Biochemist: The target is a Streptomycetaceae protein of glycosyl hydrolase family 65, possibly just one domain, and the binder is a nanobody.

Target: MAGAVDLLQRCYTGLEVRGDALWLDPHLPSALGRLELDLRYRGHWGLVIAVDRRTVTVSLSEDRQEPIRIRLRGTEATIRPGETRHFHL

Starting nanobody: QVQLQESGGGLVQPGGSLRLSCAASGTILELEDMGWYRQAPGKERELVASIINSHIRIYAESVEGRFTISRDNVKNTLYLQMNSLKPEDTAMYYCRDNTRKSWGQGTQVTVSS

The two are predicted to dock like this:
Amino acid sequence: MAGAVDLLQRCYTGLEVRGDALWLDPHLPSALGRLELDLRYRGHWGLVIAVDRRTVTVSLSEDRQEPIRIRLRGTEATIRPGETRHFHL
Amino acid sequence: QVQLQESGGGLVQPGGSLRLSCAASGTILELEDMGWYRQAPGKERELVASIINSHIRIYAESVEGRFTISRDNVKNTLYLQMNSLKPEDTAMYYCRDNTRKSWGQGTQVTVSS
């Protein structure tokens, strides 16, 4: 069960923690239009990643203390607490 | 065994909204992988949305941006909020416990002028 859920997260989002950044390389199967994922990152909840065919949306809770860095297919960005960012694929 | 009861279906005009509920009951419940499916006349039953481990929500292409799946773990109830409804959404909607492969009886949603 835990292994199957982890596979879904990794396969569909390309999620990987490398150094001080989250790497994303999303690829949804053709029948799916959207995937939303609540993540625990660096010991804290409050990170939401949503993927559809055209965009990736990253939302970070105001309750987080630190910004996070992401790398999405060569685009780097820093997401601050309380911010929702949209990335075009 | 788990028993699933859908409600909230009905007749609605295009562009309208409905909220479906699926109440789960039975022995001690562990509802980790639940989904909404639909079947229109003459068509195969298809996935609409599922929620896995309370942290992953997956939507079919046809409902993306219009439907939202959610769950109340205290009430053991699964929800489907359906907005911007289209005639193509007309179908019998079924709740499923994907882990136990258990189905509800369904609730009819009809989108018509």
């Amino acid at each position: 069960m835990a292994g199957a859920v982890d596979l879904l997260q990794r396969c569909y989002t390309g999620l990987e923690v490398r150094g001080d950044a989250l790497w994303l390389d999303p690829h949804l199967p053709s029948a799916l239009g959207r995937l939303e994922l609540d993540l625990r990152y660096r010991g804290h909840w409050g990170l939401v990643i949503a993927v559809d065919r055209r965009t990736v949306t990253v939302s970070l809770s105001e309750d987080r203390q630190e910004p996070i860095r992401i790398r999405l297919r060569g685009t780097e960005a820093t997401i601050r607490p309380g911010e929702t960012r949209h990335f075009h694929l | 065994q788990v028993q699933l009861q859908e409600s909230g279906g009905g007749l609605v005009q295009p562009g309208g909204s409905l909220r479906l509920s699926c109440a789960a009951s039975g022995t001690i419940l562990e509802l980790e992988d639940m989904g909404w499916y639909r079947q229109a006349p003459g068509k195969e039953r298809e996935l609409v949305a599922s929620i896995i481990n309370s942290h992953i929500r997956i939507y079919a292409e046809s409902v993306e941006g219009r439907f939202t799946i959610s769950r109340d773990n205290v009430k053991n109830t699964l929800y489907l909020q359906m907005n911007s409804l289209k005639p193509e959404d007309t179908a019998m909607y079924y709740c499923r416990d994907n882990t136990r492969k258990s189905w509800g009886q369904g609730t009819q949603v009809t989108v018509s002028s």

What is the site like?

Structural biologist: It combines a target helix bearing Val5 and Gln9, a strand from Gly33 to Asp38, and loop residues including Leu32 and Trp45. The nanobody's CDR2 pairs with that strand through backbone hydrogen bonds. Numbering runs sequentially along each chain, not by an antibody scheme. All structures and binding effects here are calculated, not measured.

Biochemist: What does Arg57Glu/Tyr59Pro do in CDR2?

Structural biologist: It is predicted to bind far worse, and no reliable complex emerges. Binder Arg57 forms salt bridges with target Glu36 and Asp38, which glutamate would probably repel. Proline also lacks the backbone NH that could help position 59 pair with target Gly33 and Arg34.

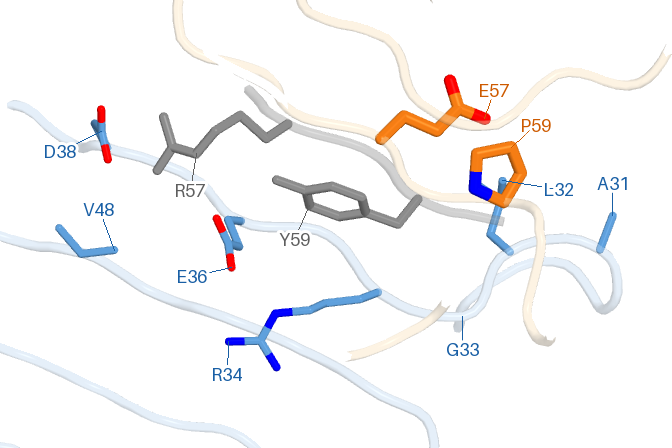
Arg57Glu/Tyr59Pro is laid onto the parent's pose near target Arg34, Glu36 and Asp38, with old side chains gray, new ones orange and target residues blue. Here and below, any dashes link polar atoms that lie close in one sampled model; the text counts only contacts that most of the models share.

Biochemist: And Asn53Asp/Ile56Val?

Structural biologist: Computed binding hardly moves. Binder residue 53 grazes target Val5 either way. The shorter Val56 trades target Gln9, Leu35 and Leu37 for Val5, while binder Ile58 picks up target Leu8, perhaps compensating. The parent stays.

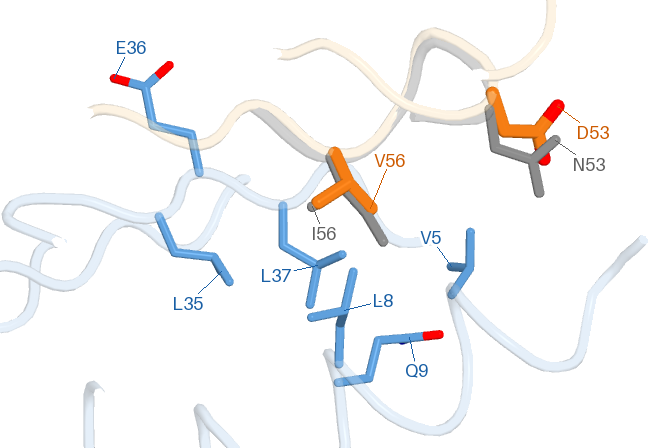
Asn53Asp/Ile56Val is shown with target Val5, Leu8, Gln9, Leu35 and Leu37.

Biochemist: How does Ile52Leu/Tyr59Trp fare?

Structural biologist: It is predicted to bind better and becomes the parent. Trp59 keeps the backbone bonds, and its larger ring lies against target Glu36 as well as Arg34. Leu52 loses isoleucine's faint touch on the target helix, but binder Asn53 settles against target Val5. Either mutation could be responsible.

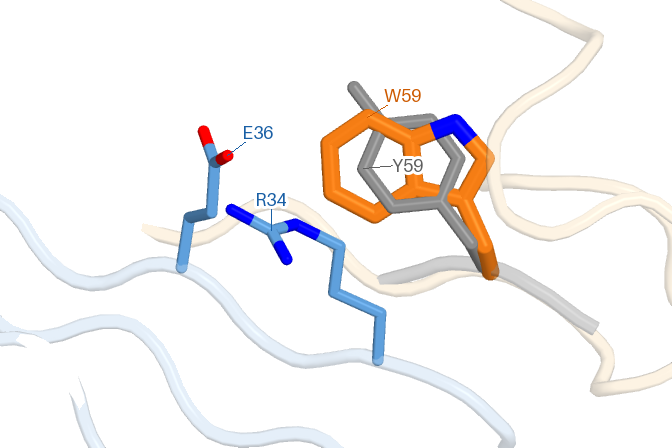
Tyr59Trp is shown with target Arg34 and Glu36.

Biochemist: What about Asn53Tyr/Trp59Arg?

Structural biologist: The calculation strongly disfavors it and finds no dependable docking arrangement. I suspect arginine is unwelcome beside target Arg34, where the binder's tryptophan lay, or that tyrosine crowds target Val5.

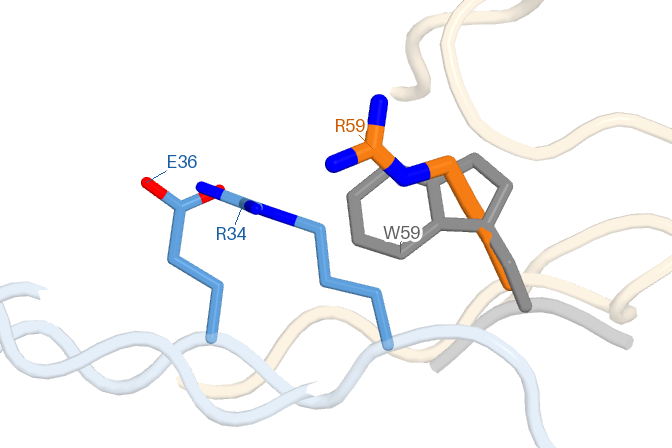
Trp59Arg is shown with target Arg34 and Glu36.

Biochemist: Suppose the parent gets Ile56Leu/Ile58Val?

Structural biologist: Predicted affinity is about the same, so neither is kept. Leu56 exchanges target Val5 for Gln9 while holding Leu35 and Leu37, and Val58 still meets target Leu32 and Leu35. Framework Glu61 loses its backbone bond to target Ala31, but the hydrophobic patch stays covered.

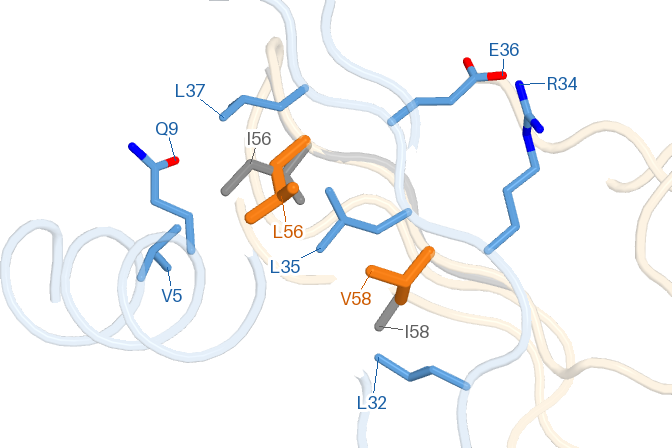
Ile56Leu/Ile58Val is shown with target Val5, Gln9, Leu32, Leu35 and Leu37.

Biochemist: And Asp33Asn/Ile56Leu/Ile58Leu?

Structural biologist: Computed binding goes up, and all three carry forward. Asn33 in CDR1 now brushes target Met1 and Val5, the new leucines cover target Leu32, Leu35 and Leu37, and binder Leu52 reaches target Val5. Binder Arg57 loses its bridge to target Asp38. Snugger packing or the removed negative charge may explain the gain.

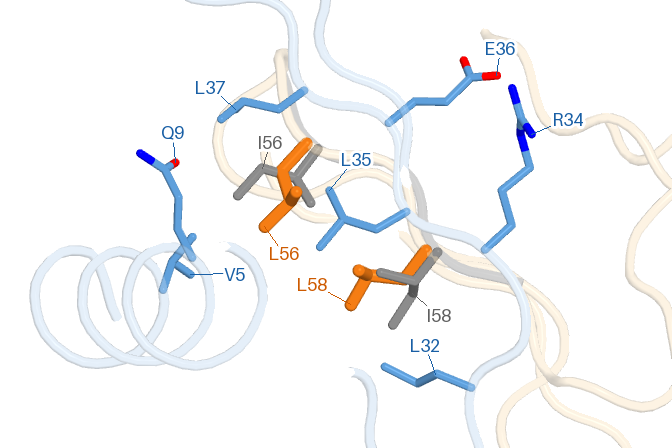
Ile56Leu/Ile58Leu is shown with target Val5, Leu32, Leu35 and Leu37.

Biochemist: What happens with Arg57Lys/Trp59Ile?

Structural biologist: The calculation sees little difference, and the parent stands. Both side chains let go of target Glu36, salt bridge included, yet the backbone bonds persist and Ile59 still rests on target Arg34. Those Glu36 side-chain contacts appear dispensable here.

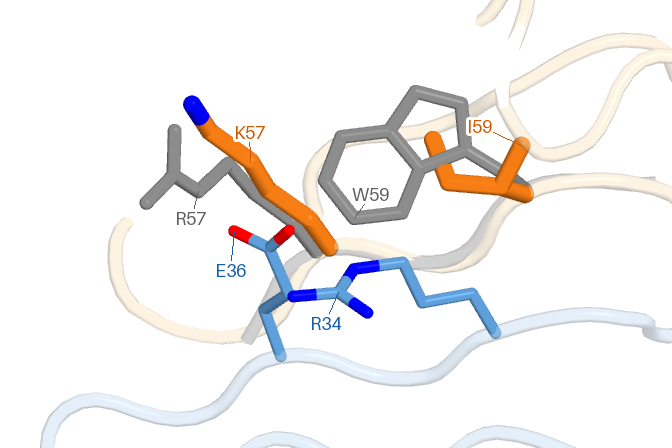
Arg57Lys/Trp59Ile is shown with target Arg34 and Glu36.

Biochemist: How about Asn53Ser/His55Tyr?

Structural biologist: This variant is expected to reduce affinity sharply. Tyr55 keeps histidine's contacts with target Asp38 and Trp45, but Ser53 only skims target Val5. Binder Leu52 also leaves Val5, and binder Arg57 stops packing against target Glu36. The smaller serine or bulkier tyrosine may unsettle the loop.

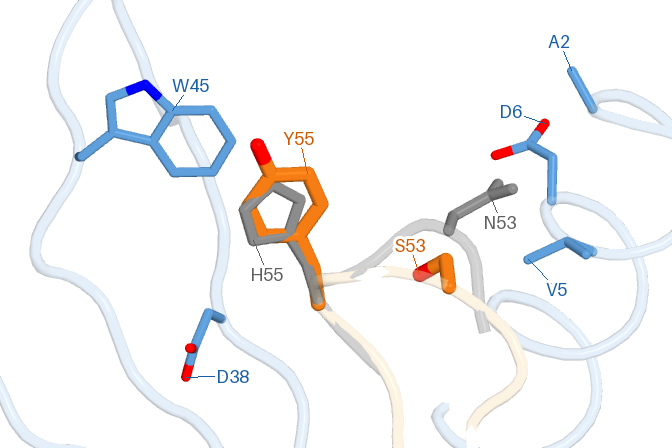
Asn53Ser/His55Tyr is shown with target Val5, Asp38 and Trp45.

Biochemist: And Leu52Gly/His55Asp/Arg57Ser?

Structural biologist: Computed binding falls steeply, leaving no trustworthy pose. Glycine removes the side chain resting on target Val5, aspartate brings negative charge toward target Asp38, and serine gives up the positive charge beside target Glu36. Any of these could contribute.

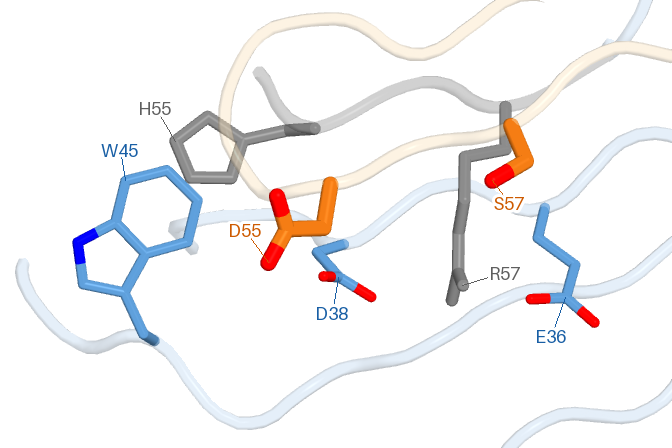
His55Asp/Arg57Ser is overlaid on the parent's pose near target Glu36, Asp38 and Trp45.

Biochemist: What of Leu52Ile/Asn98Arg, which involves CDR3?

Structural biologist: Predicted binding is essentially unchanged, so the parent remains. Ile52 gives up target Val5 and just grazes Leu8, while Arg98 loses asparagine's slight contact with target Met1. Both contacts seem peripheral.

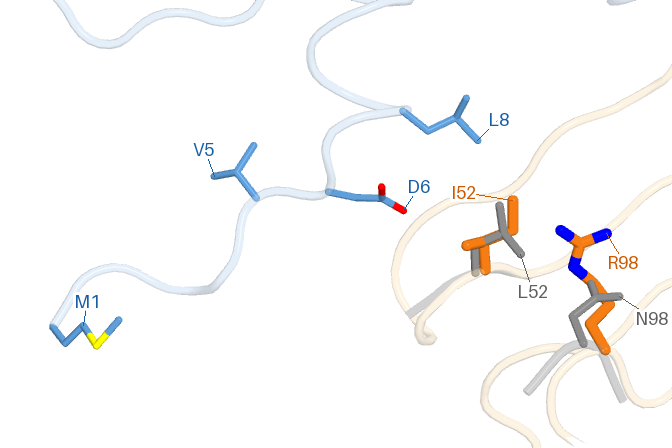
Leu52Ile/Asn98Arg is shown with target Met1, Val5 and Leu8.

Biochemist: What does Leu56Val/Arg57Leu give?

Structural biologist: It is predicted to bind much worse. Val56 only brushes target Leu35 and Leu37, Leu57 retains just the backbone bond to target Glu36, and binder Asn53 slips off target Val5. Valine was tolerated at 56 in an earlier parent, so I lean toward the lost charge as the cause.

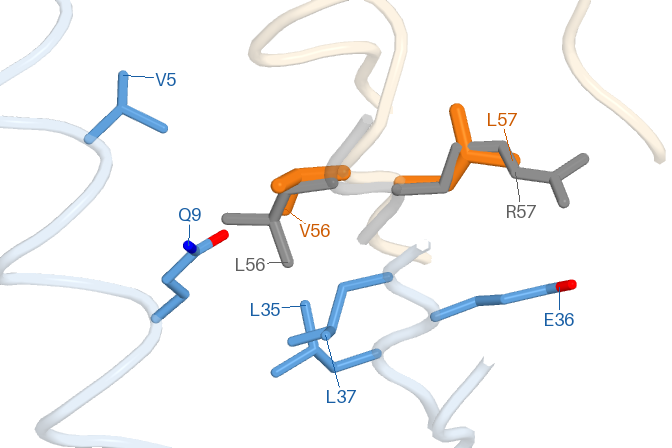
Leu56Val/Arg57Leu is shown with target Val5, Leu35, Glu36 and Leu37.

Biochemist: And Met34Ile/His55Thr?

Structural biologist: The calculation favors it, making it the new parent. Thr55 preserves the backbone bond to target Asp38 and the packing on Asp38 and Trp45, and binder Arg57 regains its Asp38 salt bridge. Compact threonine may leave room for that. Binder residue 34, in CDR1, has no lasting target contact either way, though it could act indirectly.

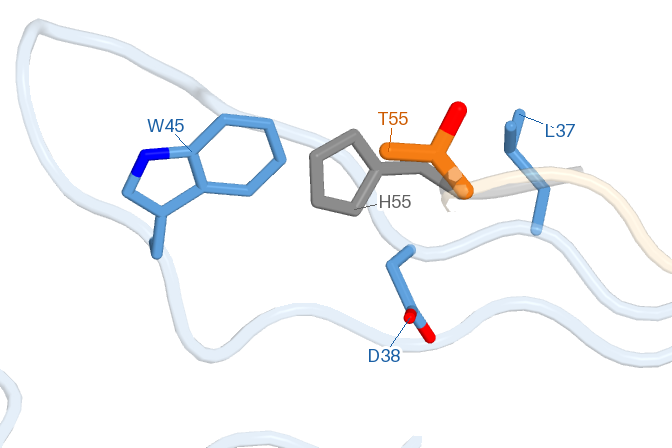
His55Thr is shown with target Leu37, Asp38 and Trp45.

Biochemist: How does Leu58Phe/Trp59Phe compare?

Structural biologist: Computed binding goes down a long way. Phe59 keeps tryptophan's partners, whereas Phe58 holds target Leu32 but loses Leu35. A rigid ring probably fits between those leucines less well than a branched aliphatic chain.

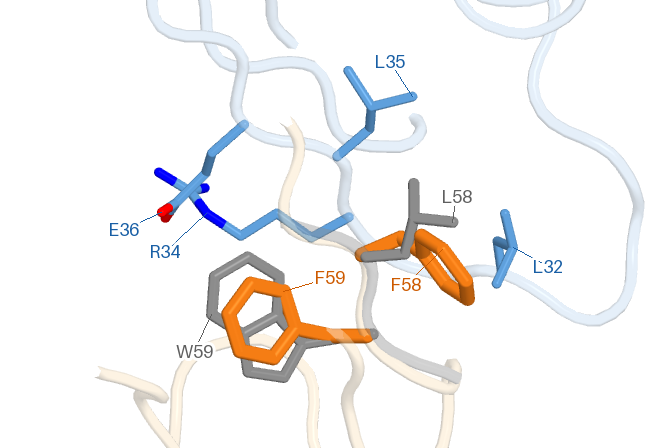
Leu58Phe/Trp59Phe is shown with target Leu32, Arg34, Leu35 and Glu36.

Biochemist: What about Leu52Met/Leu56Trp/Arg57Lys?

Structural biologist: A large loss of affinity is expected. Trp56 touches more of the target helix, adding Val5, Leu8 and Tyr12, but Met52 loosens from target Val5, Lys57 forms no salt bridges, and binder Thr55 stops packing on target Asp38. Since lysine was tolerated before, tryptophan may be wedging the loop away.

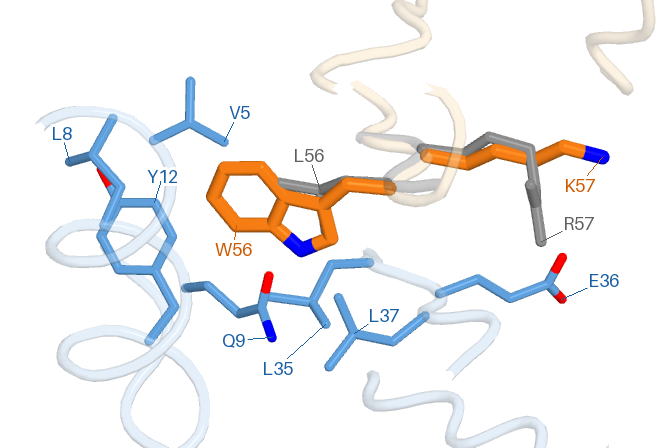
Leu56Trp/Arg57Lys is shown with target Val5, Leu8, Tyr12, Leu35, Glu36 and Leu37.

Biochemist: And Arg57Tyr/Leu58Val?

Structural biologist: It is heavily disfavored by the calculation. Tyr57 keeps the backbone bond to target Glu36 but cannot form arginine's salt bridges, and binder Leu52 leaves target Val5. Val58 retains leucine's partners and was tolerated earlier, which again points toward the missing charge.

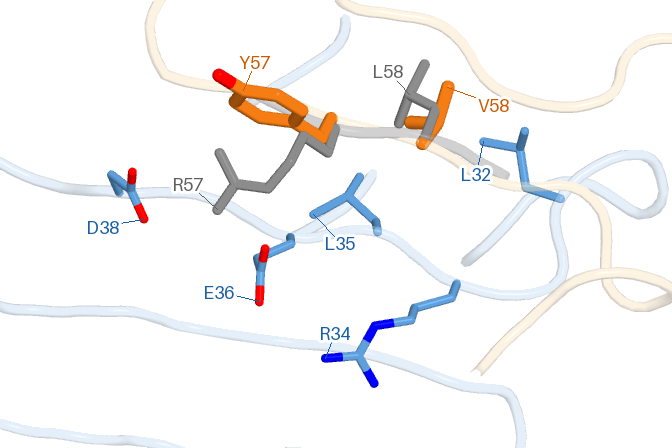
Arg57Tyr/Leu58Val is shown with target Leu32, Leu35, Glu36 and Asp38.

Biochemist: What does Arg57Lys/Asn98Val do?

Structural biologist: Computed binding holds level, and the parent is retained. Val98 grazes target Met1 as asparagine does. Lys57 keeps the backbone bond but loses the bridges to target Glu36 and Asp38, suggesting that nearby positive charge matters more than direct pairing.

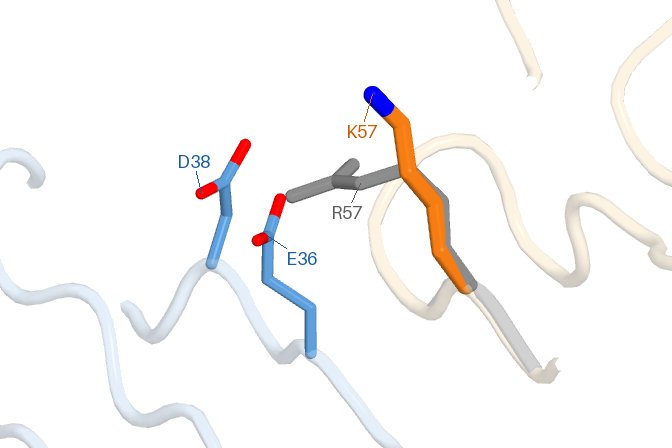
Arg57Lys is shown with target Glu36 and Asp38.

Biochemist: Which design is best overall?

Structural biologist: The one carrying Asp33Asn/Met34Ile/Ile52Leu/His55Thr/Ile56Leu/Ile58Leu/Tyr59Trp. It is predicted to bind far better than the start, with a confidently modelled interface.

Final nanobody: QVQLQESGGGLVQPGGSLRLSCAASGTILELENIGWYRQAPGKERELVASILNSTLRLWAESVEGRFTISRDNVKNTLYLQMNSLKPEDTAMYYCRDNTRKSWGQGTQVTVSS

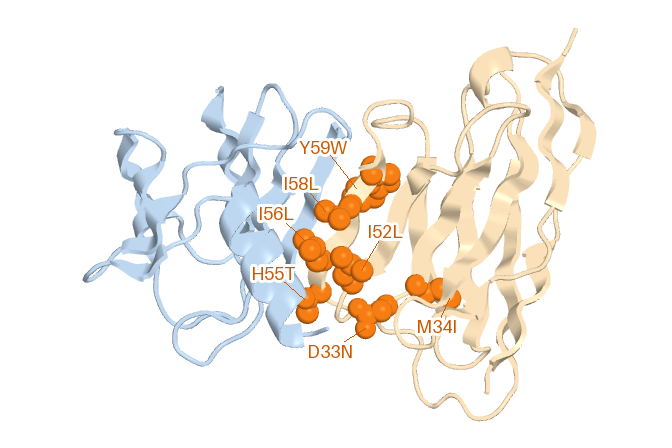
The final complex is shown with the target pale blue, the binder pale orange and side chains that differ from the start as orange spheres.

Biochemist: So what does this target want?

Structural biologist: The predictions favor backbone pairing of binder positions 55, 57 and 59 with the target strand, supported by framework Glu61 bridging to target Arg53. They favor aliphatic side chains at binder 56 and 58 over target Leu32, Leu35 and Leu37, and arginine or lysine at 57 near target Glu36 and Asp38. The best design also has compact threonine at 55 against target Trp45, tryptophan at 59 along target Arg34, and Leu52 and Asn53 on target Val5.

They argue against a neutral or acidic binder residue 57, aromatic rings at 56 or 58, tyrosine or aspartate at 55, and proline or arginine at 59. Every variant combines mutations, so these individual preferences remain inferences.